The surface this binder covered was the exposed edge of a β-strand, the loop leading into it, and a largely hydrophobic patch alongside. It belongs to the RNA-binding domain of small ribosomal subunit protein uS4 from Frankia alni. Every structure and binding effect you will meet here came from computation, not measurement.

Here is the target: SRLDNVVYRGGFAPSRDAARQAVRHGHVQVNGRKVDIPSYRISENDIVEIAPKARELTPFIVARETA

And here is the starting design, a 92-residue minibinder: PKSPEELEREFLRDVRRILAFIEDEERRRRLVERARELFRRNREEIERAYLEGPRELYPAPVTIDGRTFILAPSRRGLARIYGRILRTIAQQ

Computed backbone of the complex, before any changes:
């Protein structure tokens, strides 16, 4: 899955475009390393971290508990 | 396919990686042990989700002490269960 899609579906961007922008602006780390490529392929059990400043781009957590 | 014991080891490794920023060693250890306990309470559901679900990376987000992480398990059902566990320990 693409990093920007994980950021979007993870609830930290209100749109796919916003997720791409968050990644391109360097607000996302994968396994402790900054990754600014929206098409970066996430591997099983990778850990993505969203920088505190980038949280201002996500007015809500839209991903709810999946039941 | 991975055994339940292997899934537990992988999950707890990832939990420790998420919690590494917590400087209080006792709190960090307590939260890892709580995650282990919750995994074991949900072992049957986890095994079913792993064996029966479609293979698809799905986000399991958590916010702890103002820091936001996303774990991406290989099954939507695992993401649901692991996300529940992560949110529970985040409240402690």
């Amino acid at each position: 899955s693409r990093l920007d899609n994980v950021v979007y579906r993870g609830g930290f961007a209100p749109s796919r475009d916003a997720a791409r922008q968050a990644v391109r602006h360097g607000h996302v780390q994968v396994n402790g390393r900054k990754v600014d490529i929206p098409s970066y392929r996430i591997s099983e059990n990778d850990i993505v971290e969203i920088a505190p400043k980038a949280r201002e781009l996500t007015p809500f957590i839209v991903a709810r508990e999946t039941a | 396919p991975k055994s339940p014991e292997e899934l537990e080891r992988e999950f707890l490794r990832d939990v420790r990686r998420i919690l590494a920023f917590i400087e209080d060693e006792e709190r960090r250890r307590r939260l890892v042990e709580r995650a282990r306990e919750l995994f074991r309470r949900n072992r049957e559901e986890i095994e079913r989700a792993y064996l029966e679900g479609p293979r698809e990376l799905y986000p399991a987000p958590v916010t702890i002490d103002g820091r936001t992480f996303i774990l991406a398990p290989s099954r939507r059902g695992l993401a649901r269960i692991y996300g529940r566990i992560l949110r529970t320990i985040a409240q402690q």

At the outset, the binder's second strand paired with the target's edge strand at Val48 and Ile50. Its first strand lay over target Arg9, Gly10 and Phe12, and its first helix reached target Asn31 and Ile47. We compared each candidate with the best design so far.

## Candidate 1

In silico, Y58V with R84H lowered affinity for the target. Tyr58, in the binder's first strand, had rested against target Arg9, which the shorter valine hardly reached. Position 84, in the third helix, made no lasting contact either way. That pointed toward the valine, though we could not separate the replacements.

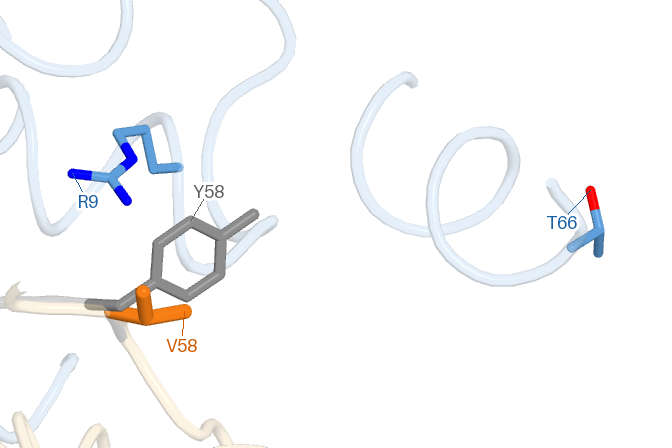
Y58V near target Arg9 and Thr66, with the old side chain gray, the new one orange and target residues blue. Only one of the repeated predictions is pictured each time, with dashes for its possible hydrogen bonds; the discussion ignores those that don't recur across predictions.

## Candidate 2

Under R67L, the interface was predicted to become far weaker. Arg67, in the binder's second strand, had formed a salt bridge with target Glu49. With leucine, no reliable binding arrangement emerged, suggesting that this charge pair helped anchor the strand.

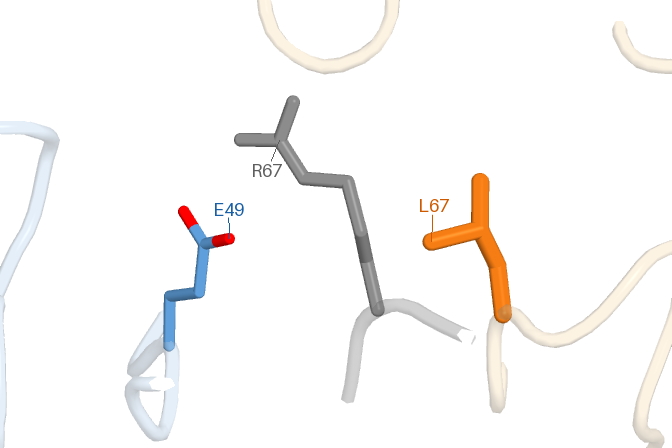
R67L beside target Glu49, overlaid on the earlier design's pose.

## Candidate 3

With F69I and R87K, affinity was estimated to be lower than that of the starting design. Phe69, in the second strand, had spanned target Ile47 and Glu49; isoleucine kept only Glu49. Nearby, binder Pro61 and Thr68 lost packing against target Phe12 and Ile50, respectively. Since third-helix position 87 had no stable contact, I suspect that isoleucine, which branches near the backbone, unsettled the strands.

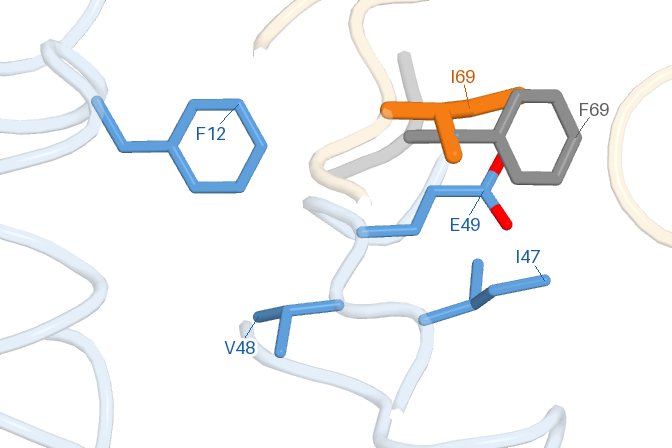
F69I with target Phe12, Ile47, Val48 and Glu49.

## Candidate 4

In silico, P59Q left affinity about the same. Glutamine covered target Arg9 and Gly10 from the first strand, as proline had. Binder Glu56 and Tyr58 both let go of Arg9, while binder Leu57 picked up target Ser1. So losing the tyrosine's contact was not always costly.

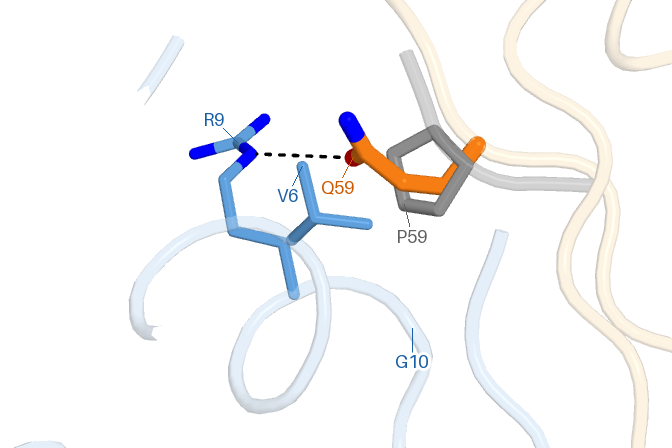
P59Q with target Val6, Arg9 and Gly10.

## Candidate 5

Under R67Q, the modelled interface became far weaker. The salt bridge to target Glu49 was gone, and the binder could not be placed with confidence. Glutamine can form hydrogen bonds but, like leucine, is uncharged, so positive charge was probably what this strand position needed.

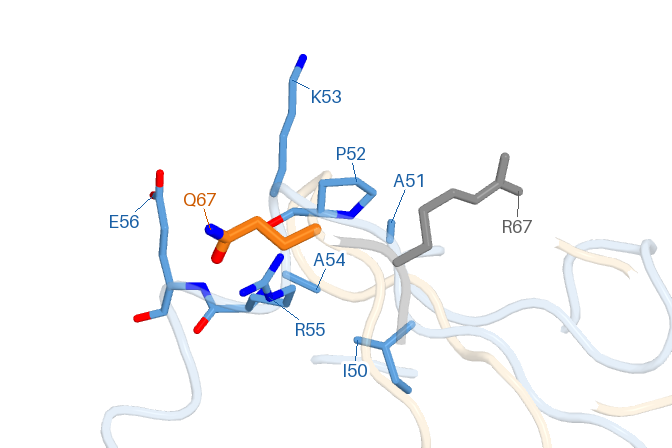
R67Q and target Ile50 through Glu56, overlaid on the earlier design's pose.

## Candidate 6

The variant carrying L71Q and R84K had an estimated affinity far below that of the starting design. Leu71, in the second strand, had only grazed target Asp46 and Ile47, and Arg84 had no lasting partner. Such sparse contacts did not explain why the docking became uncertain. Perhaps the leucine supported the binder's own fold.

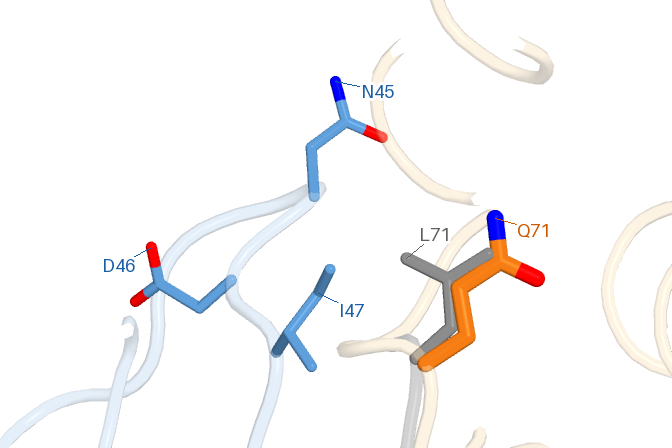
L71Q with target Asn45, Asp46 and Ile47.

## Candidate 7

In silico, D14N with S74A raised affinity. Asp14, in the first helix, had scarcely met target Asn45; asparagine packed against it and formed a hydrogen bond, as binder Glu10 now did too. Loop position 74 stayed against target Glu44. Removing a negative charge near an acidic loop plausibly helped, although neither replacement was tested alone. We carried both forward.

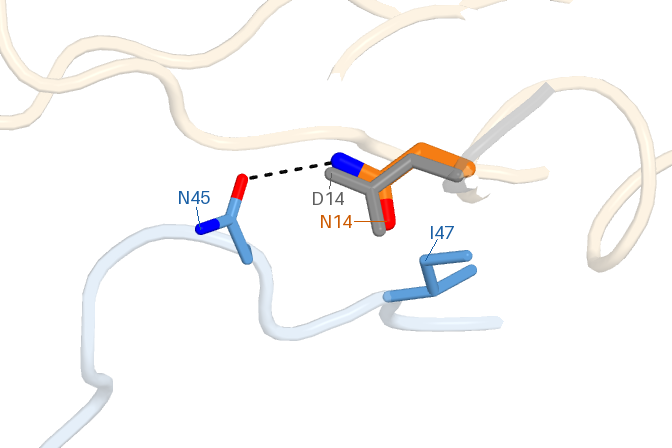
D14N with target Asn45 and Ile47.

## Candidate 8

Under T68A, the interface was predicted to become stronger. In the second strand, alanine gave up threonine's hydrogen bond to target Arg55 but kept the backbone bond to Ile50 and the packing against Phe12, Ile50 and Arg55.

Farther along, binder Leu71 gained packing and Ala72 a backbone hydrogen bond, both with target Asn45. The smaller side chain may have let the strands settle together, outweighing the loss of binder Arg55's salt bridge to target Glu44 and binder Phe69's contact with Ile47. We kept T68A.

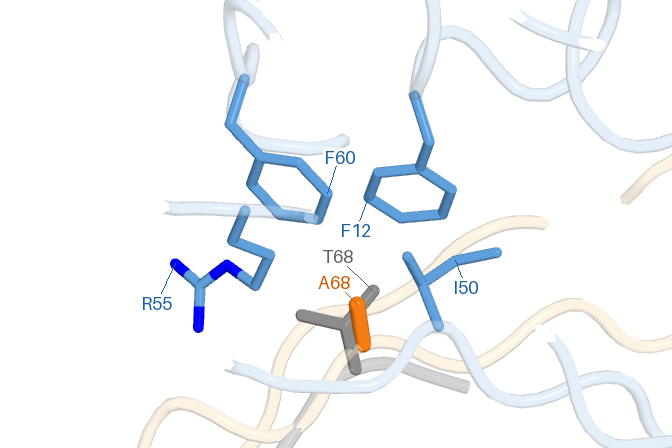
T68A with target Phe12, Ile50, Arg55 and Phe60.

## Candidate 9

With T63I and R84K, estimated affinity was close to that of the best design so far, now candidate 8. Thr63, in the first strand, had just brushed target Phe12 and Arg55; isoleucine lay against target Phe12 and Ile61, without evident benefit. Lys84 made no lasting contact, and its apparent harmlessness here cast suspicion on L71Q in candidate 6.

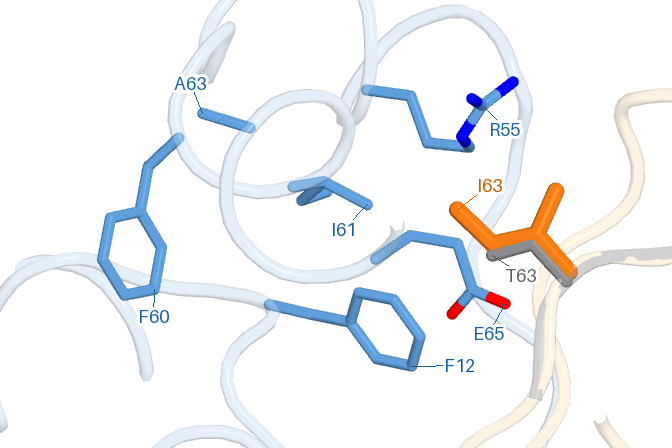
T63I with target Phe12, Arg55, Phe60 and Ile61.

## Candidate 10

In silico, R17G, R67L and A74I together lowered affinity sharply. The binder's Arg17, in the first helix, had bonded to target Asn31 and leaned on Ile47, while Arg67 had paired with Glu49 and Ala74 had touched Glu44. No dependable complex remained. R67L had done as much alone, so we learned little about its companions.

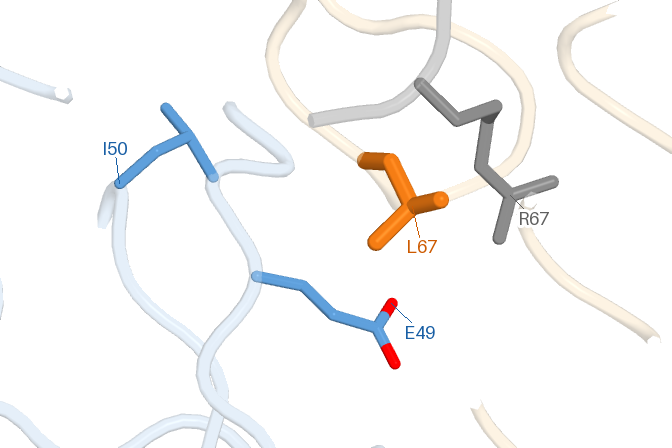
R67L with target Glu49 and Ile50.

## Candidate 11

Under P4V and T63I, the modelled interface became neither appreciably stronger nor weaker. Position 4, at the start of the first helix, did not engage the target with either residue. Ile63 again met target Phe12 more fully than threonine had, and again this hydrophobic contact made little difference.

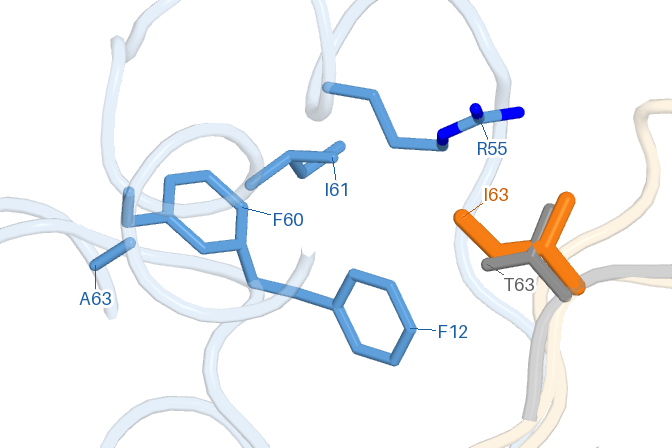
T63I with target Phe12, Arg55, Ile61 and Ala63.

## Candidate 12

The E10Q, N14K and I18S variant's affinity was estimated to be far below that of the best design so far. All three sat in the first helix. Glu10 had hydrogen-bonded to target Asn45, Asn14 had lain close by, and Ile18 had covered target Ile47. Losing that hydrophobic cover, or fitting a long lysine beside Asn45, might explain why no credible pose emerged; we could not tell which replacement mattered.

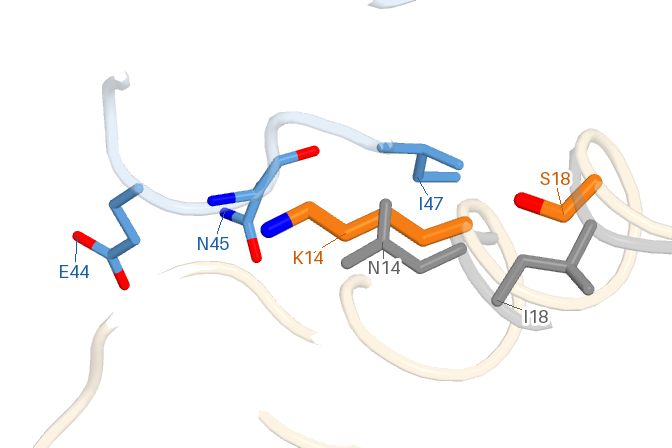
N14K and I18S with target Glu44, Asn45 and Ile47, overlaid on the earlier design's pose.

## Candidate 13

In silico, A68P lowered affinity by a large margin. Proline kept alanine's packing partners, but it has no backbone NH, and the hydrogen bond to target Ile50 vanished. Binder Gly66 also lost its bond to target Arg55, and binder Arg67 came close to that same positive residue. Disrupted strand pairing was the likely cause.

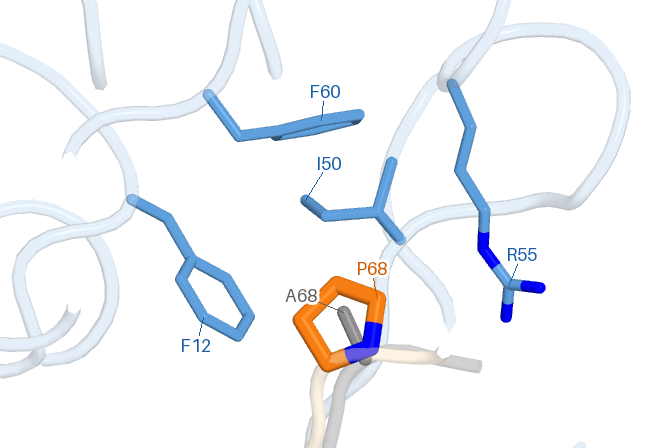
A68P with target Phe12, Ile50, Arg55 and Phe60.

## Candidate 14

Under F69L and A74G, the interface was predicted to stay about as strong. Leucine preserved the second strand's contact with target Glu49, so an aromatic ring seemed unnecessary there. In the loops, Gly74 barely reached target Glu44 and binder Leu57 lost its packing on it, apparently at little cost.

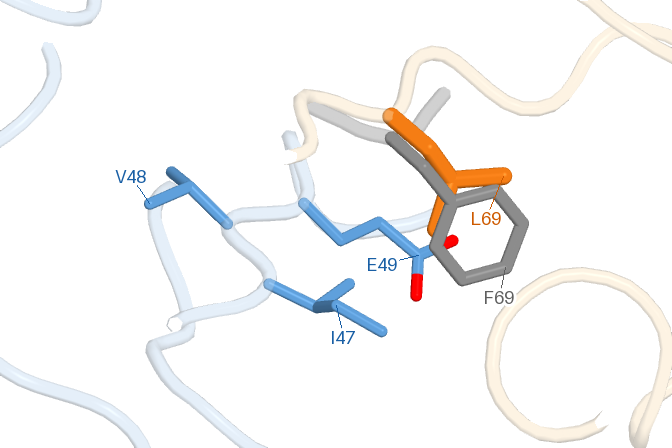
F69L with target Ile47, Val48 and Glu49.

## Candidate 15

With R17E and L57A, estimated affinity was close to that of the best design so far. In the first helix, Glu17 lost arginine's hydrogen bond to target Asn31 but stayed against Ile47. In the loop, Ala57 traded leucine's packing on target Ile42, Ser43 and Glu44 for a backbone hydrogen bond to Ser1. Unless the effects cancelled, neither original side chain was essential.

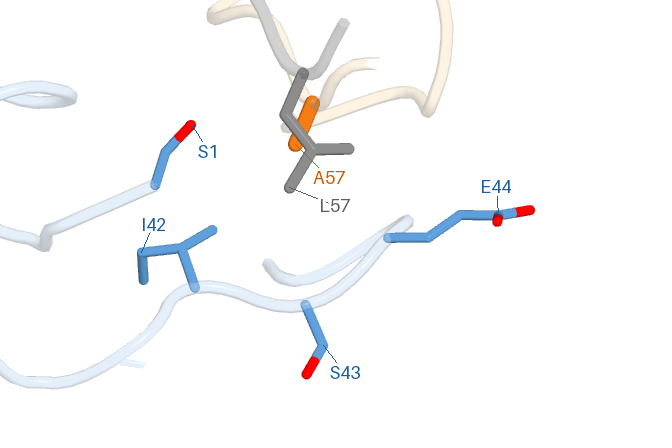
L57A with target Ser1, Ile42, Ser43 and Glu44.

## Candidate 16

In silico, T63I alone left affinity essentially unaltered. Isoleucine turned the first strand's glancing contact with target Phe12 into real packing. With no other replacement to mask an effect, we could see that this extra contact was not enough by itself.

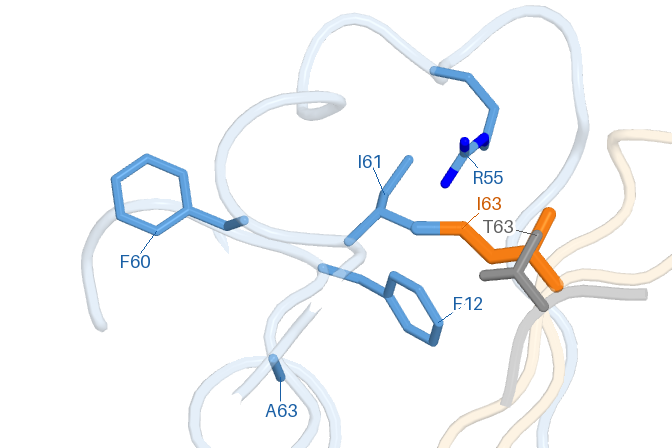
T63I with target Phe12, Arg55, Phe60 and Ile61.

## Candidate 17

Under R17F, L57E and A68V, the modelled interface became far weaker. Phe17 packed against target Asn31 and Ile47 without arginine's hydrogen bond. Glu57 exchanged leucine's packing for bonds to the backbone of target Ser1 and Glu44, bringing negative charge to an acidic loop. Val68 kept the backbone bond to target Ile50 but no longer packed against it. Crowding at 68 would fit alanine's advantage over threonine, though any of these replacements could have contributed.

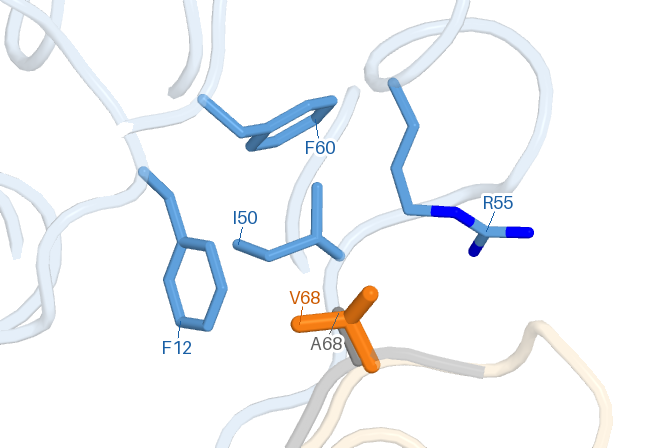
A68V with target Phe12, Ile50, Arg55 and Phe60.

## Candidate 18

The E56K, T63I and P73V variant's affinity was estimated to be higher than that of the best design so far. Loop residue 56 lost its salt bridge to target Arg9, and second-strand position 73 had no lasting contact before or after. Yet Ile63 now reached target Phe12, Thr58 and Ile61, binder Arg55 regained target Glu44, and binder Leu57 bonded through its backbone to Arg9.

Since T63I alone had done little, the gain seemed to require at least one companion, perhaps through a shift in the backbone. We carried all three forward.

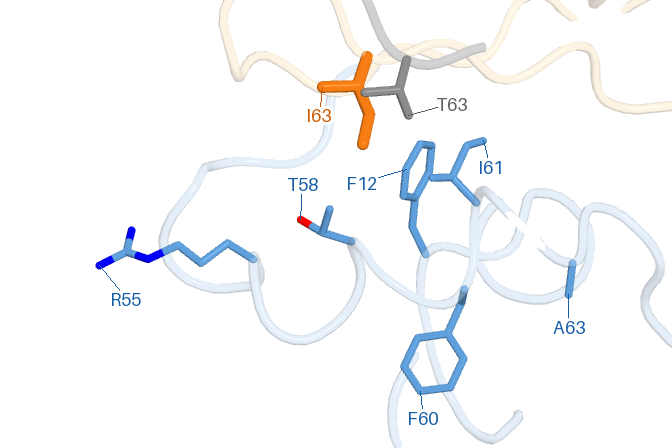
T63I with target Phe12, Arg55, Thr58 and Ile61.

## Candidate 19

In silico, I70F with A74R lowered affinity relative to candidate 18. In the second strand, Phe70 kept the backbone bond to target Val48 and gained packing on Val7 and Val48, but left Ile50. Arg74 added a salt bridge to target Glu44, while binder Arg55 lost its own. Binder Pro61 and Ile63 slipped off target Gly10 and Phe12, respectively. The ring may have pushed the first strand away, though the replacements were not separated.

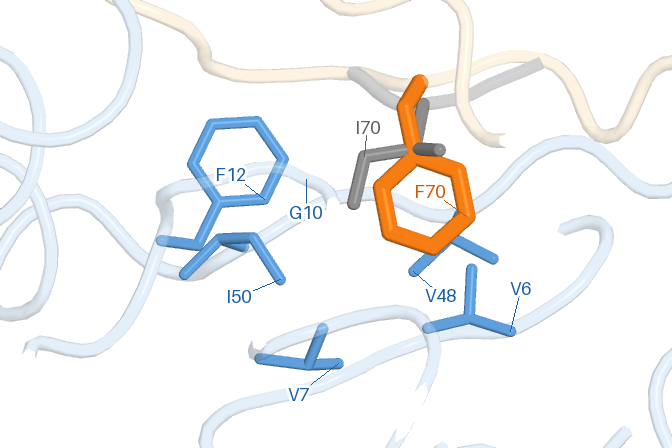
I70F with target Val6, Val7, Gly10, Phe12, Val48 and Ile50.

## What this target wants

The best design overall was candidate 18, carrying D14N, E56K, T63I, T68A, P73V and S74A, and it was predicted to bind far better than the start.

Here is its sequence: PKSPEELEREFLRNVRRILAFIEDEERRRRLVERARELFRRNREEIERAYLEGPRKLYPAPVIIDGRAFILAVARRGLARIYGRILRTIAQQ

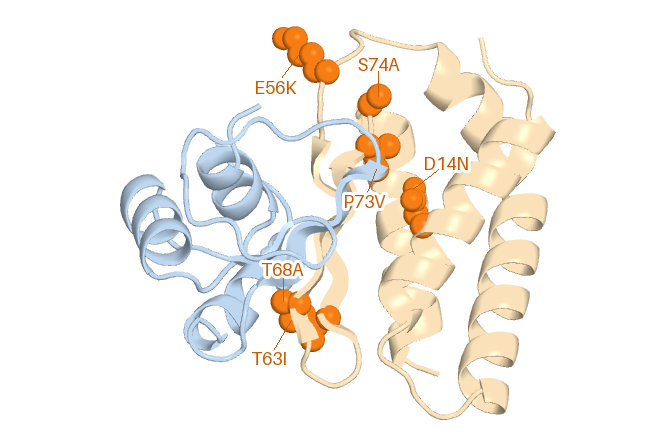
The final complex, with the target pale blue, the binder pale orange and side chains that differ from the start as orange spheres.

Above all, the predictions favored a binder strand that paired cleanly with the target's edge: positions 68, 70 and 72 bonded to the backbone of target Ile50, Val48 and the Asn45–Asp46 stretch. They favored arginine at 67 opposite target Glu49, a small alanine at 68, phenylalanine or leucine at 69, isoleucine at 70 and leucine at 71.

Around that strand, they favored hydrophobic cover for target Phe12 and Ile47, supplied by binder Pro61, Ile63 and Ile18, and a neutral hydrogen-bonding residue at 14 facing target Asn45. Those preferences were less certain, as they rested on contacts and combined replacements.

The clearest things to avoid were an uncharged residue at 67 and proline at 68. More tentatively, the predictions disfavored valine at 58 or 68, isoleucine at 69, a bulky ring at 70, and polar residues at 18 or 71.